Side chains along the strand interface of a minibinder and a Ruminococcus protein

The target was a helix-turn-helix domain protein from Ruminococcus, possibly one domain of it, with this sequence: MSSFAENLRTAMAERSLTQAELSKRTGISKSFISQYLSGKFKPREDKLSILAQALGTTKGALLGYESTGSSSNDNDIHKVPVFSADDPSNQWGEEYANTEHGSYRFYICRDDKNRPFVMFGDYLLVSIDEISTAGLYAVVKEGTPDRVYFREFSDPRKDSAELGLRIIGRVCEIRRKMT

The starting design was a minibinder of 94 residues: MKIVELLVPNPAGARIRQYFYQVAPNLFIAIYDKNHFLLVKRTKNGFEVALLDKKNKTLTIFKGLKSITRPLSDEELKEIMKYVEKAEKIKASQ

A model of the two together, with the target as the first chain:
Amino acid sequence: MSSFAENLRTAMAERSLTQAELSKRTGISKSFISQYLSGKFKPREDKLSILAQALGTTKGALLGYESTGSSSNDNDIHKVPVFSADDPSNQWGEEYANTEHGSYRFYICRDDKNRPFVMFGDYLLVSIDEISTAGLYAVVKEGTPDRVYFREFSDPRKDSAELGLRIIGRVCEIRRKMT
Amino acid sequence: MKIVELLVPNPAGARIRQYFYQVAPNLFIAIYDKNHFLLVKRTKNGFEVALLDKKNKTLTIFKGLKSITRPLSDEELKEIMKYVEKAEKIKASQ
Repeated sequence: MSSFAENLRTAMAERSLTQAELSKRTGISKSFISQYLSGKFKPREDKLSILAQALGTTKGALLGYESTGSSSNDNDIHKVPVFSADDPSNQWGEEYANTEHGSYRFYICRDDKNRPFVMFGDYLLVSIDEISTAGLYAVVKEGTPDRVYFREFSDPRKDSAELGLRIIGRVCEIRRKMT
Repeated sequence: MKIVELLVPNPAGARIRQYFYQVAPNLFIAIYDKNHFLLVKRTKNGFEVALLDKKNKTLTIFKGLKSITRPLSDEELKEIMKYVEKAEKIKASQ
């Protein structure tokens, strides 16, 4: 089990990022990054998420819950029920996802309205009941919740209300299987 | 030549987990359809991500949650398509 400082250093080396470059990409001061690398501090959740994203890795990997090359952190791996977007009341199957703690579903996209980033057959991982910042959301029409749609919102609460849409949750991963 | 699963950002804030064809040591291409290709370049600063729209001759460059779309000249498109064709050959050999 390696420390956060060691994992951060390894991830930076693998991406050839200096402290200055990581600071620029994340908005986290070089002073904080230096302190993380020394082992003096561990970042708060928000900064940890930003670091993981910038380094192309997970919070679990940085915290030492995952081994190199494969996931071994079972606390971050969940069986997530899968639903077809055009029949969302009947479970279609299950898939594993490496997620933060919470309630999640996959919806299989059954249209081409969000091409090319979301295509027919894509599995969209939705964090149920998450309504946060601008982003891609899974929604249903009020009064007729028989089909799930995906919409980008700048202001999710306002935009969905104006359109008569109920938010199921935020799309946090788009997964495309090999064909 | 190989196929690699990558986790990359997009402008909508959702991470994209999909397979890419590695066409050079630091260059990866996903084929969405005949006109759309996601281009991923690994640099010292991390991943640089762009969407090629072959039909409209545009390149959309992702920068965090923002994107910038610019037109491509015929010469620029031809140069990019050399790498796309390598990805298509790898796909066909599967």

The site centred on a target strand running from Arg170 to Arg176. The binder laid its second strand alongside it, with backbone hydrogen bonds from Arg15 to target Cys172 and Ile174, and from Arg17 to target Ile174 and Arg176. Both arginines also formed salt bridges with target Glu173. Binder Tyr32, Asp33, His36, Leu51 and Phe62 met a target loop carrying Arg115, Pro116, Phe117 and Met119, while binder Ile3 and Tyr19 rested against target Met178.

All structures and binding effects described here were computed, and none was measured. Each step made one edit to the working design, meaning the best design up to that point.

The first step changed binder Phe62 to Ile, and predicted affinity stayed about where it had started. The ring, on the sixth strand, had leaned on target Phe117, whereas isoleucine found no lasting partner. The binder shifted, gaining a hydrogen bond from its Asn10 to the backbone of target Phe117 and losing the one between its Arg15 and target Cys172. These changes may have offset each other. Phe62 was kept.

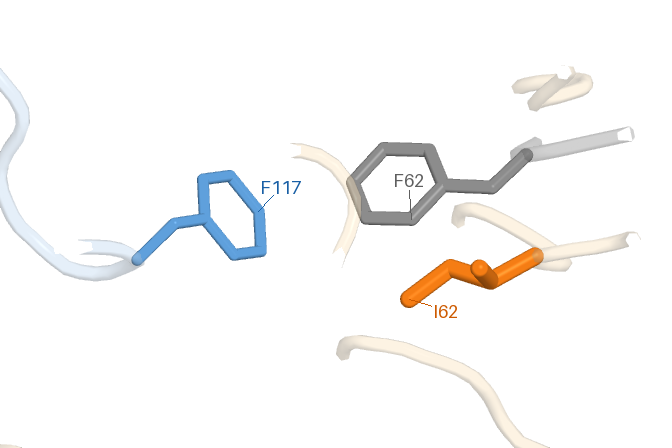
Binder Phe62 to Ile beside target Phe117, with the old side chain in gray, the new one in orange and the target in blue. These views use one predicted model apiece and draw its polar contacts as dashes; the text follows the consensus of the predictions, so the two can differ.

Phe47 to Tyr, on the binder's fifth strand, was predicted to be favorable for binding. Phenylalanine had made no consistent contact with the target, but tyrosine lay against target Thr68. The added hydroxyl lengthens the side chain and makes its tip polar, which may suit a threonine neighbour. Hydrogen bonds also appeared from binder Arg17 to the backbone of target Leu63 and from binder Gln18 to target Arg176, so part of the benefit may have been indirect. Tyr47 entered the working design.

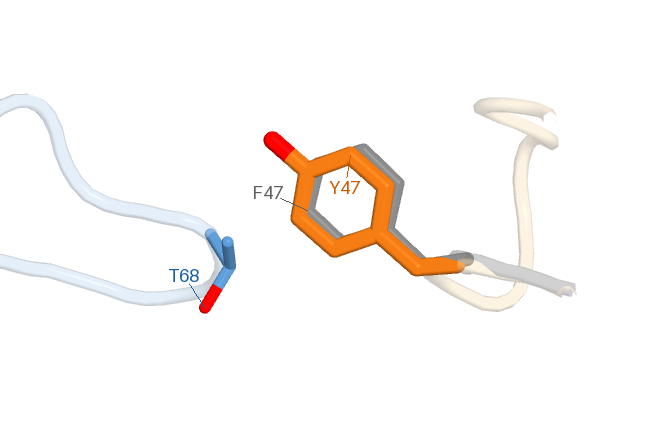
Binder Phe47 to Tyr near target Thr68, with the old binder laid onto the new pose.

Ala14 to Ile, on the second strand, gave what was predicted to be a much worse binder. The alanine methyl had nestled against target Val171, Cys172 and Ile174. Isoleucine still reached Ile174 but traded the others for target Leu136 and Glu173. Hydrophobic surroundings do not always have room for a larger hydrophobic group, and this one probably fitted poorly so close to the paired backbones. Ala14 stayed.

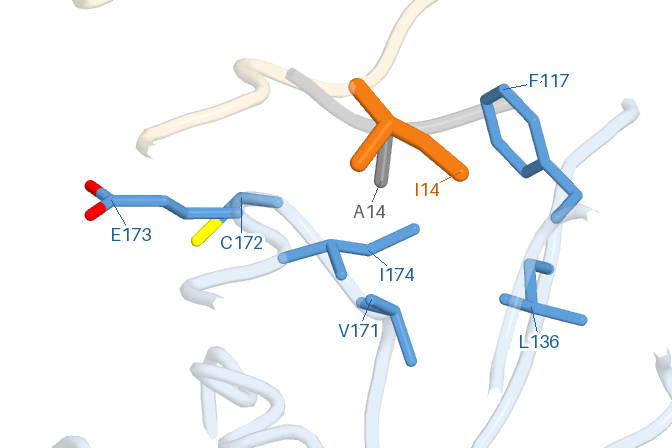
Binder Ala14 to Ile among target Leu136, Val171, Cys172, Glu173 and Ile174.

For binding to the target, changing binder Arg15 to Ile was computed to be strongly detrimental. This second-strand position kept its backbone bonds to target Cys172 and Ile174, but lost the salt bridge to Glu173 and a hydrogen bond to the backbone of Asn98. The binder settled differently, with isoleucine against target Ser49, Ile50 and Gln53. The long, charged arginine had plausibly helped set an arrangement that strand pairing alone could not hold, and it was retained.

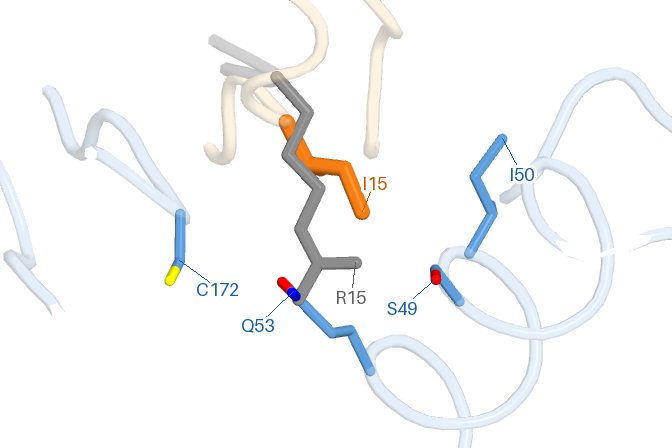
Binder Arg15 to Ile with target Ser49, Ile50, Gln53 and Cys172, the old binder superimposed on the new pose.

With binder Ala14 changed to Val, modelled engagement with the target faded sharply. Valine touched target Leu136, Val171 and Ile174 but gave up alanine's contact with Cys172. Next door, binder Arg15 lost its hydrogen bonds to the backbones of target Cys172 and Asn98. Valine and isoleucine usually suit strands, yet both branch right beside the backbone, and their shared result suggested that this spot had little space to spare. Alanine again remained.

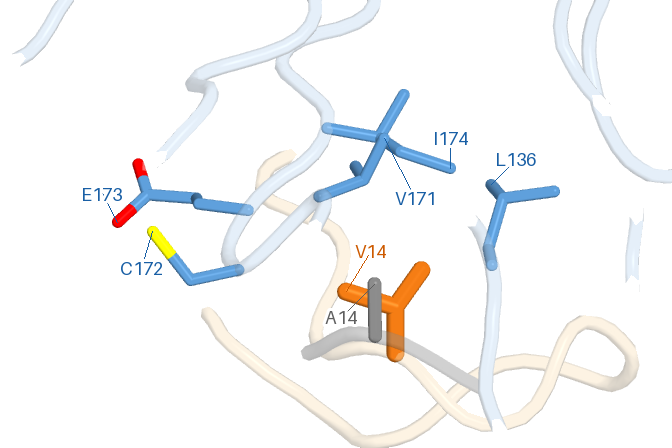
Binder Ala14 to Val with target Leu136, Val171, Cys172, Glu173 and Ile174.

The next step changed binder Asn10 to Phe, and predicted affinity improved greatly over the working design. Asparagine, on the first strand, had had no regular partner, while the new ring sat against target Phe117. Covering an aromatic group with another nonpolar surface shields both from water, a likely source of the gain. Binder Ile16 and Gln18 also came against target Arg176, and the backbone of binder Gly13 bonded to target Arg170, although binder Ala14 lost its packing on the target strand. Phe10 was carried forward.

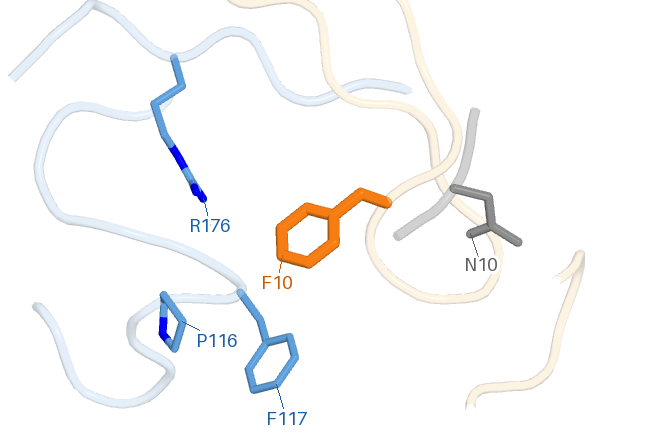
Binder Asn10 to Phe near target Pro116, Phe117 and Arg176.

Arg17 to Ala, on the binder's second strand, was neutral for predicted binding. The edit removed the salt bridge to target Glu173 and the packing against target Tyr65 and Arg175, leaving the backbone bonds to Ile174 and Arg176 intact. It also took a positive charge away from the positive Arg175. Relief of that repulsion may have balanced the losses, or the backbone may have been doing most of the work. The working design kept Arg17.

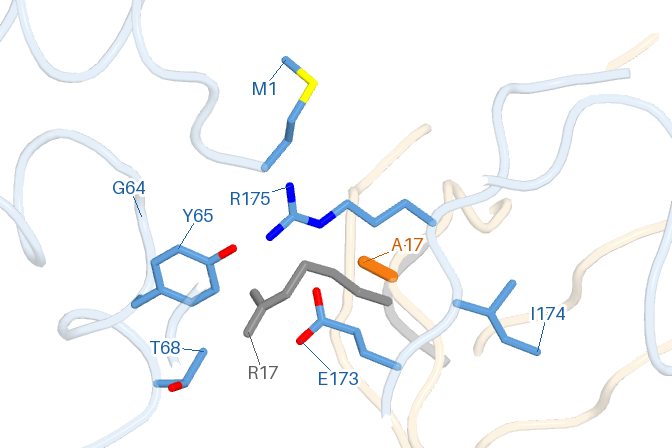
Binder Arg17 to Ala with target Tyr65, Glu173, Ile174 and Arg175.

Tyr32 to Leu, on the third strand, produced a design expected to be a worse binder. Tyrosine had spanned target Pro116, Met119 and Arg176, hydrogen bonding to Arg176 and, through its own backbone, to target Arg115. Leucine held on to Met119 alone. Despite new packing by binder Phe10 and Ala12, a shorter side chain with no hydroxyl apparently could not replace this link between the target's loop and strand. Tyr32 was left in place.

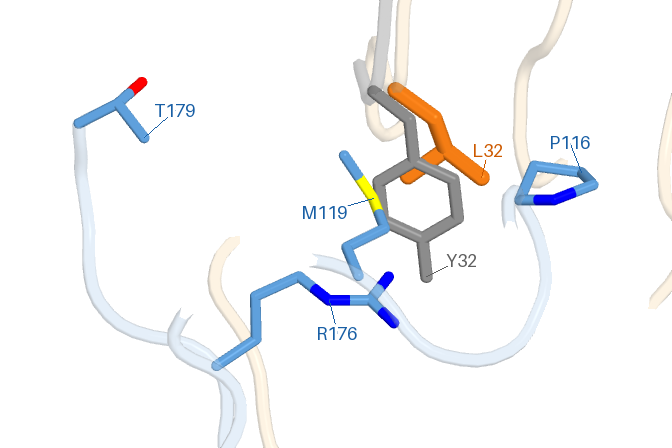
Binder Tyr32 to Leu among target Pro116, Met119, Arg176 and Thr179.

For modelled binding to the target, Pro11 to Phe on the binder's first strand was beneficial. Proline had touched target Phe117 and Leu136, and phenylalanine kept both while extending to Glu152. Binder Ala12 gained backbone hydrogen bonding with target Leu136 and binder Phe10 reached target Ile174, though the bond from binder Gly13 to target Arg170 disappeared. A larger nonpolar side chain could have helped, as could freeing the backbone from proline's ring. Phe11 joined Phe10 and Tyr47 in the working design.

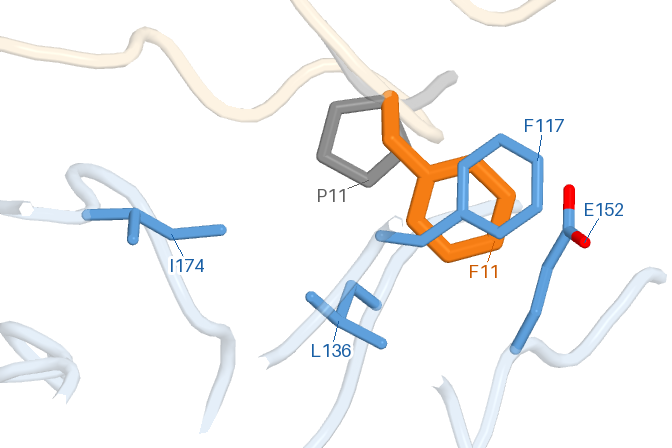
Binder Pro11 to Phe with target Phe117, Leu136, Glu152 and Ile174.

When binder Ile31 was changed to Thr, predicted engagement remained steady. Both residues hydrogen bonded to target Thr179 through the backbone of the binder's third strand. Since neither side chain took part, it made sense that trading a nonpolar one for a polar one mattered little. Ile31 stayed.

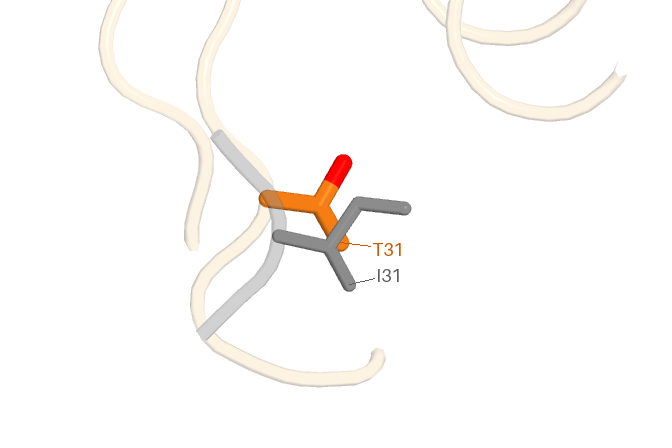
Binder Ile31 to Thr, with no target residue close enough to be drawn.

Changing binder Phe11 to Ile left computed affinity level with the working design. Isoleucine kept the contact with target Phe117 but not those with Leu136 and Glu152, and binder Ala12 lost its backbone bonding to Leu136. The earlier gain at this position therefore probably did not depend on those particular interactions, or on an aromatic ring. Phe11 was retained.

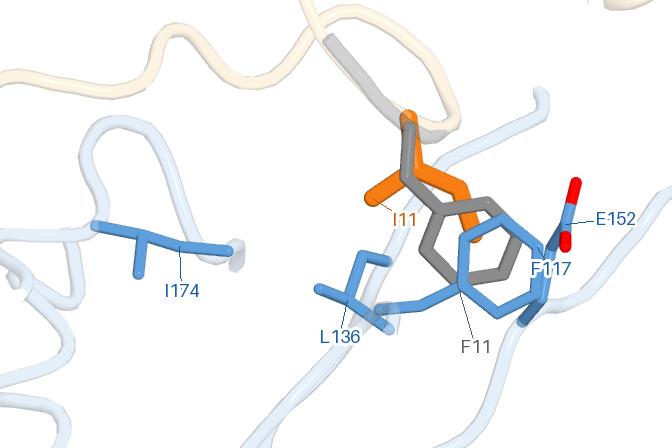
Binder Phe11 to Ile beside target Phe117, Leu136, Glu152 and Ile174.

Tyr19 to Phe, on the binder's second strand, was predicted to be neutral for binding. Either ring rested on target Met178, and methionine generally packs well against aromatic faces. The hydroxyl seemed to contribute little here, and the edit was not taken up.

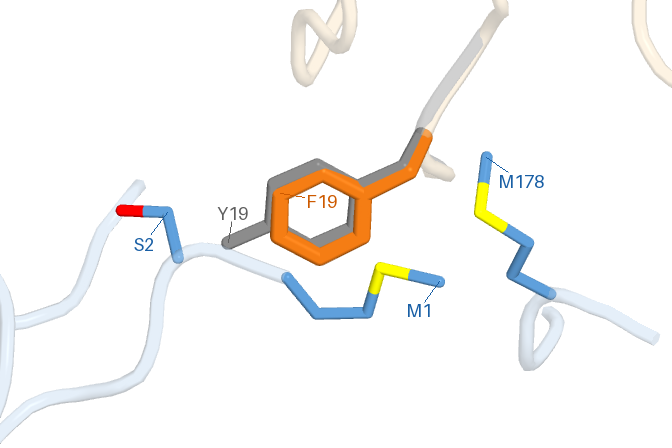
Binder Tyr19 to Phe near target Met1, Ser2 and Met178, with the old binder laid onto the new pose.

Ile3 to Met, on the binder's first strand, was probably a neutral change, going by the prediction. The flexible methionine met target Met178 just as the branched isoleucine had, suggesting that this nonpolar contact did not demand an exact shape. Ile3 remained.

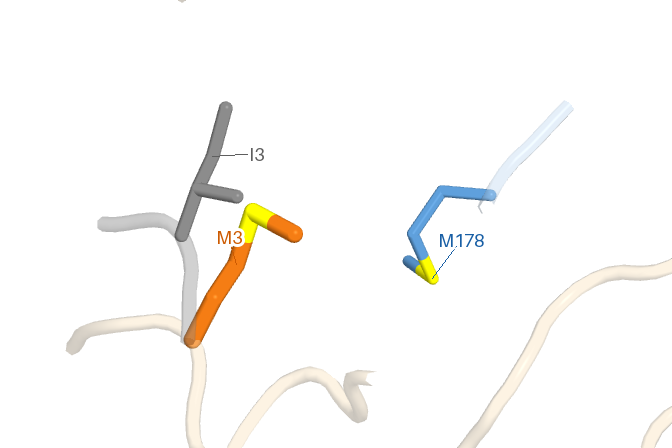
Binder Ile3 to Met beside target Met178.

For binding to the target, changing binder Leu7 to Phe was computed to be neutral. Both side chains, projecting from the first strand, lay against target Glu173. Neither can pair with a glutamate's charge, and the larger ring found no additional partner, which may explain why nothing was gained. Leu7 was kept.

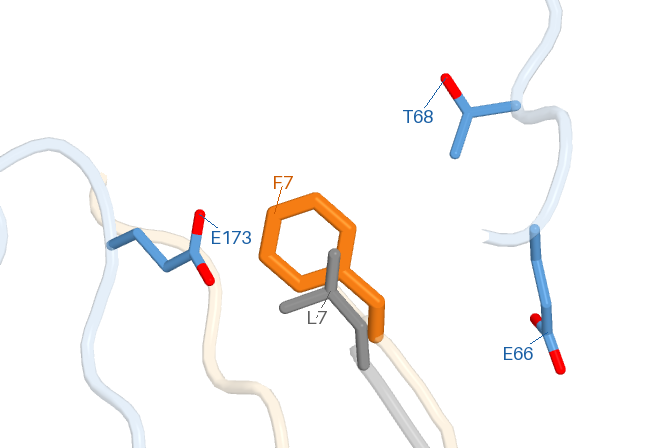
Binder Leu7 to Phe with target Glu66, Thr68 and Glu173.

After binder Arg17 was changed to Lys, expected engagement with the target held steady. Lysine preserved the backbone bonds and the packing against target Tyr65 and Arg175. It lost the salt bridge to target Glu173 while still placing a positive charge near Arg175. Together with the alanine result, this implied that the salt bridge from this position was dispensable. Arg17 stayed.

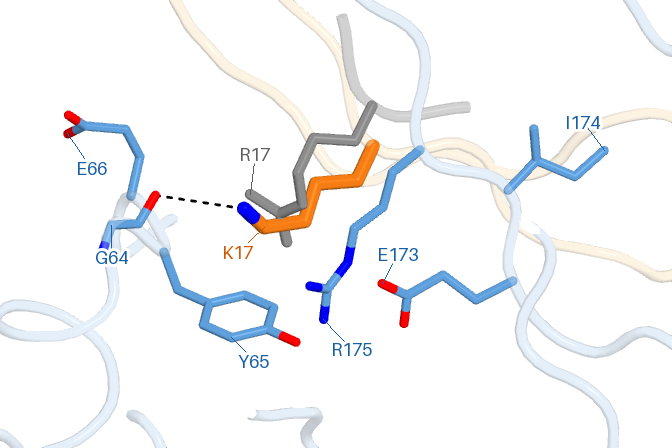
Binder Arg17 to Lys among target Tyr65, Glu173, Ile174 and Arg175.

A further step changed binder Phe11 to Leu, and the working design's predicted affinity was retained. Leucine touched target Phe117 and Leu136 but fell short of Glu152. Binder Ala12 again lost its backbone bonding to Leu136, while binder Ala14 regained contact with target Cys172. Phenylalanine, isoleucine and leucine thus seemed interchangeable here, all being sizeable, nonpolar and free of proline's constraint. The working design kept Phe11.

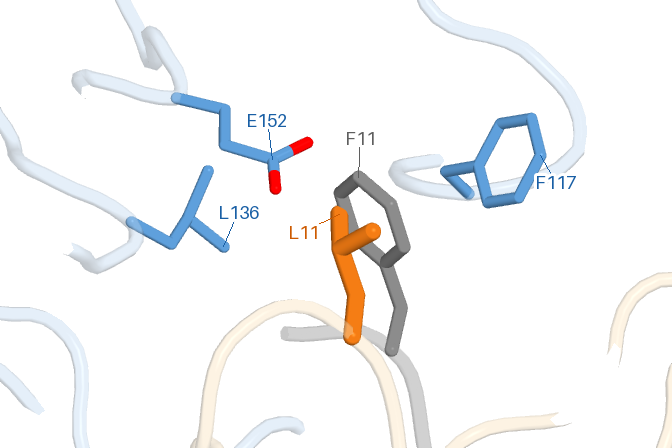
Binder Phe11 to Leu with target Phe117, Leu136 and Glu152.

Changing binder Arg17 to Gly was predicted to be highly unfavorable for binding. The variant could not be placed reliably on the target, so there were no new contacts to explain the result. Arginine, alanine and lysine had all supported backbone pairing with target Ile174 and Arg176. Glycine has the same bonding groups but is far more flexible, and it may have destabilised the strand that presented them. The edit was discarded.

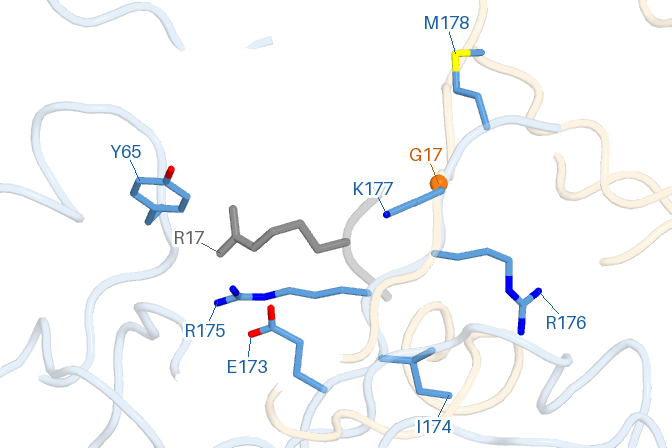
Binder Arg17 to Gly near target Tyr65, Glu173, Ile174, Arg175 and Arg176, with the variant laid onto the earlier design's pose.

The best design overall combined Phe47 to Tyr, Asn10 to Phe and Pro11 to Phe. It was predicted to bind far better than the starting design, and its interface was modelled with confidence.

Its sequence was: MKIVELLVPFFAGARIRQYFYQVAPNLFIAIYDKNHFLLVKRTKNGYEVALLDKKNKTLTIFKGLKSITRPLSDEELKEIMKYVEKAEKIKASQ

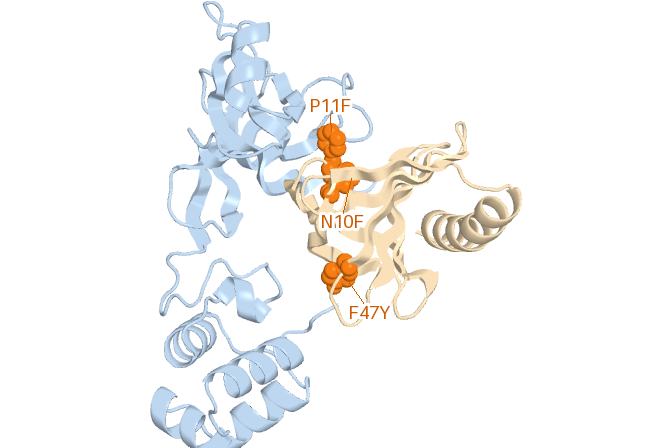
The whole final complex, with the target in pale blue, the binder in pale orange and the side chains that differ from the start as orange spheres.

Against this target, the predictions favor a binder strand whose positions 15 and 17 pair with the backbone of target Cys172, Ile174 and Arg176. Along that strand they favor a small alanine at 14 and arginine over isoleucine at 15, although only the backbone of Arg15 made steady contacts in the final complex. Position 17 accepts arginine, lysine or alanine. The choices to avoid are valine or isoleucine at 14, isoleucine at 15 and glycine at 17.

Beside the paired strands, the predictions favor nonpolar cover for target Phe117 and Leu136, with phenylalanine at binder position 10 and phenylalanine, leucine or isoleucine in place of proline at 11. They prefer tyrosine to leucine at 32, where it links target Met119 and Arg176. They also prefer tyrosine to phenylalanine at 47, though its contact with target Thr68 did not persist in the final complex and the reason is less certain. Binder positions 3, 7, 19, 31 and 62 each tolerated the one alternative tried, with no predicted gain.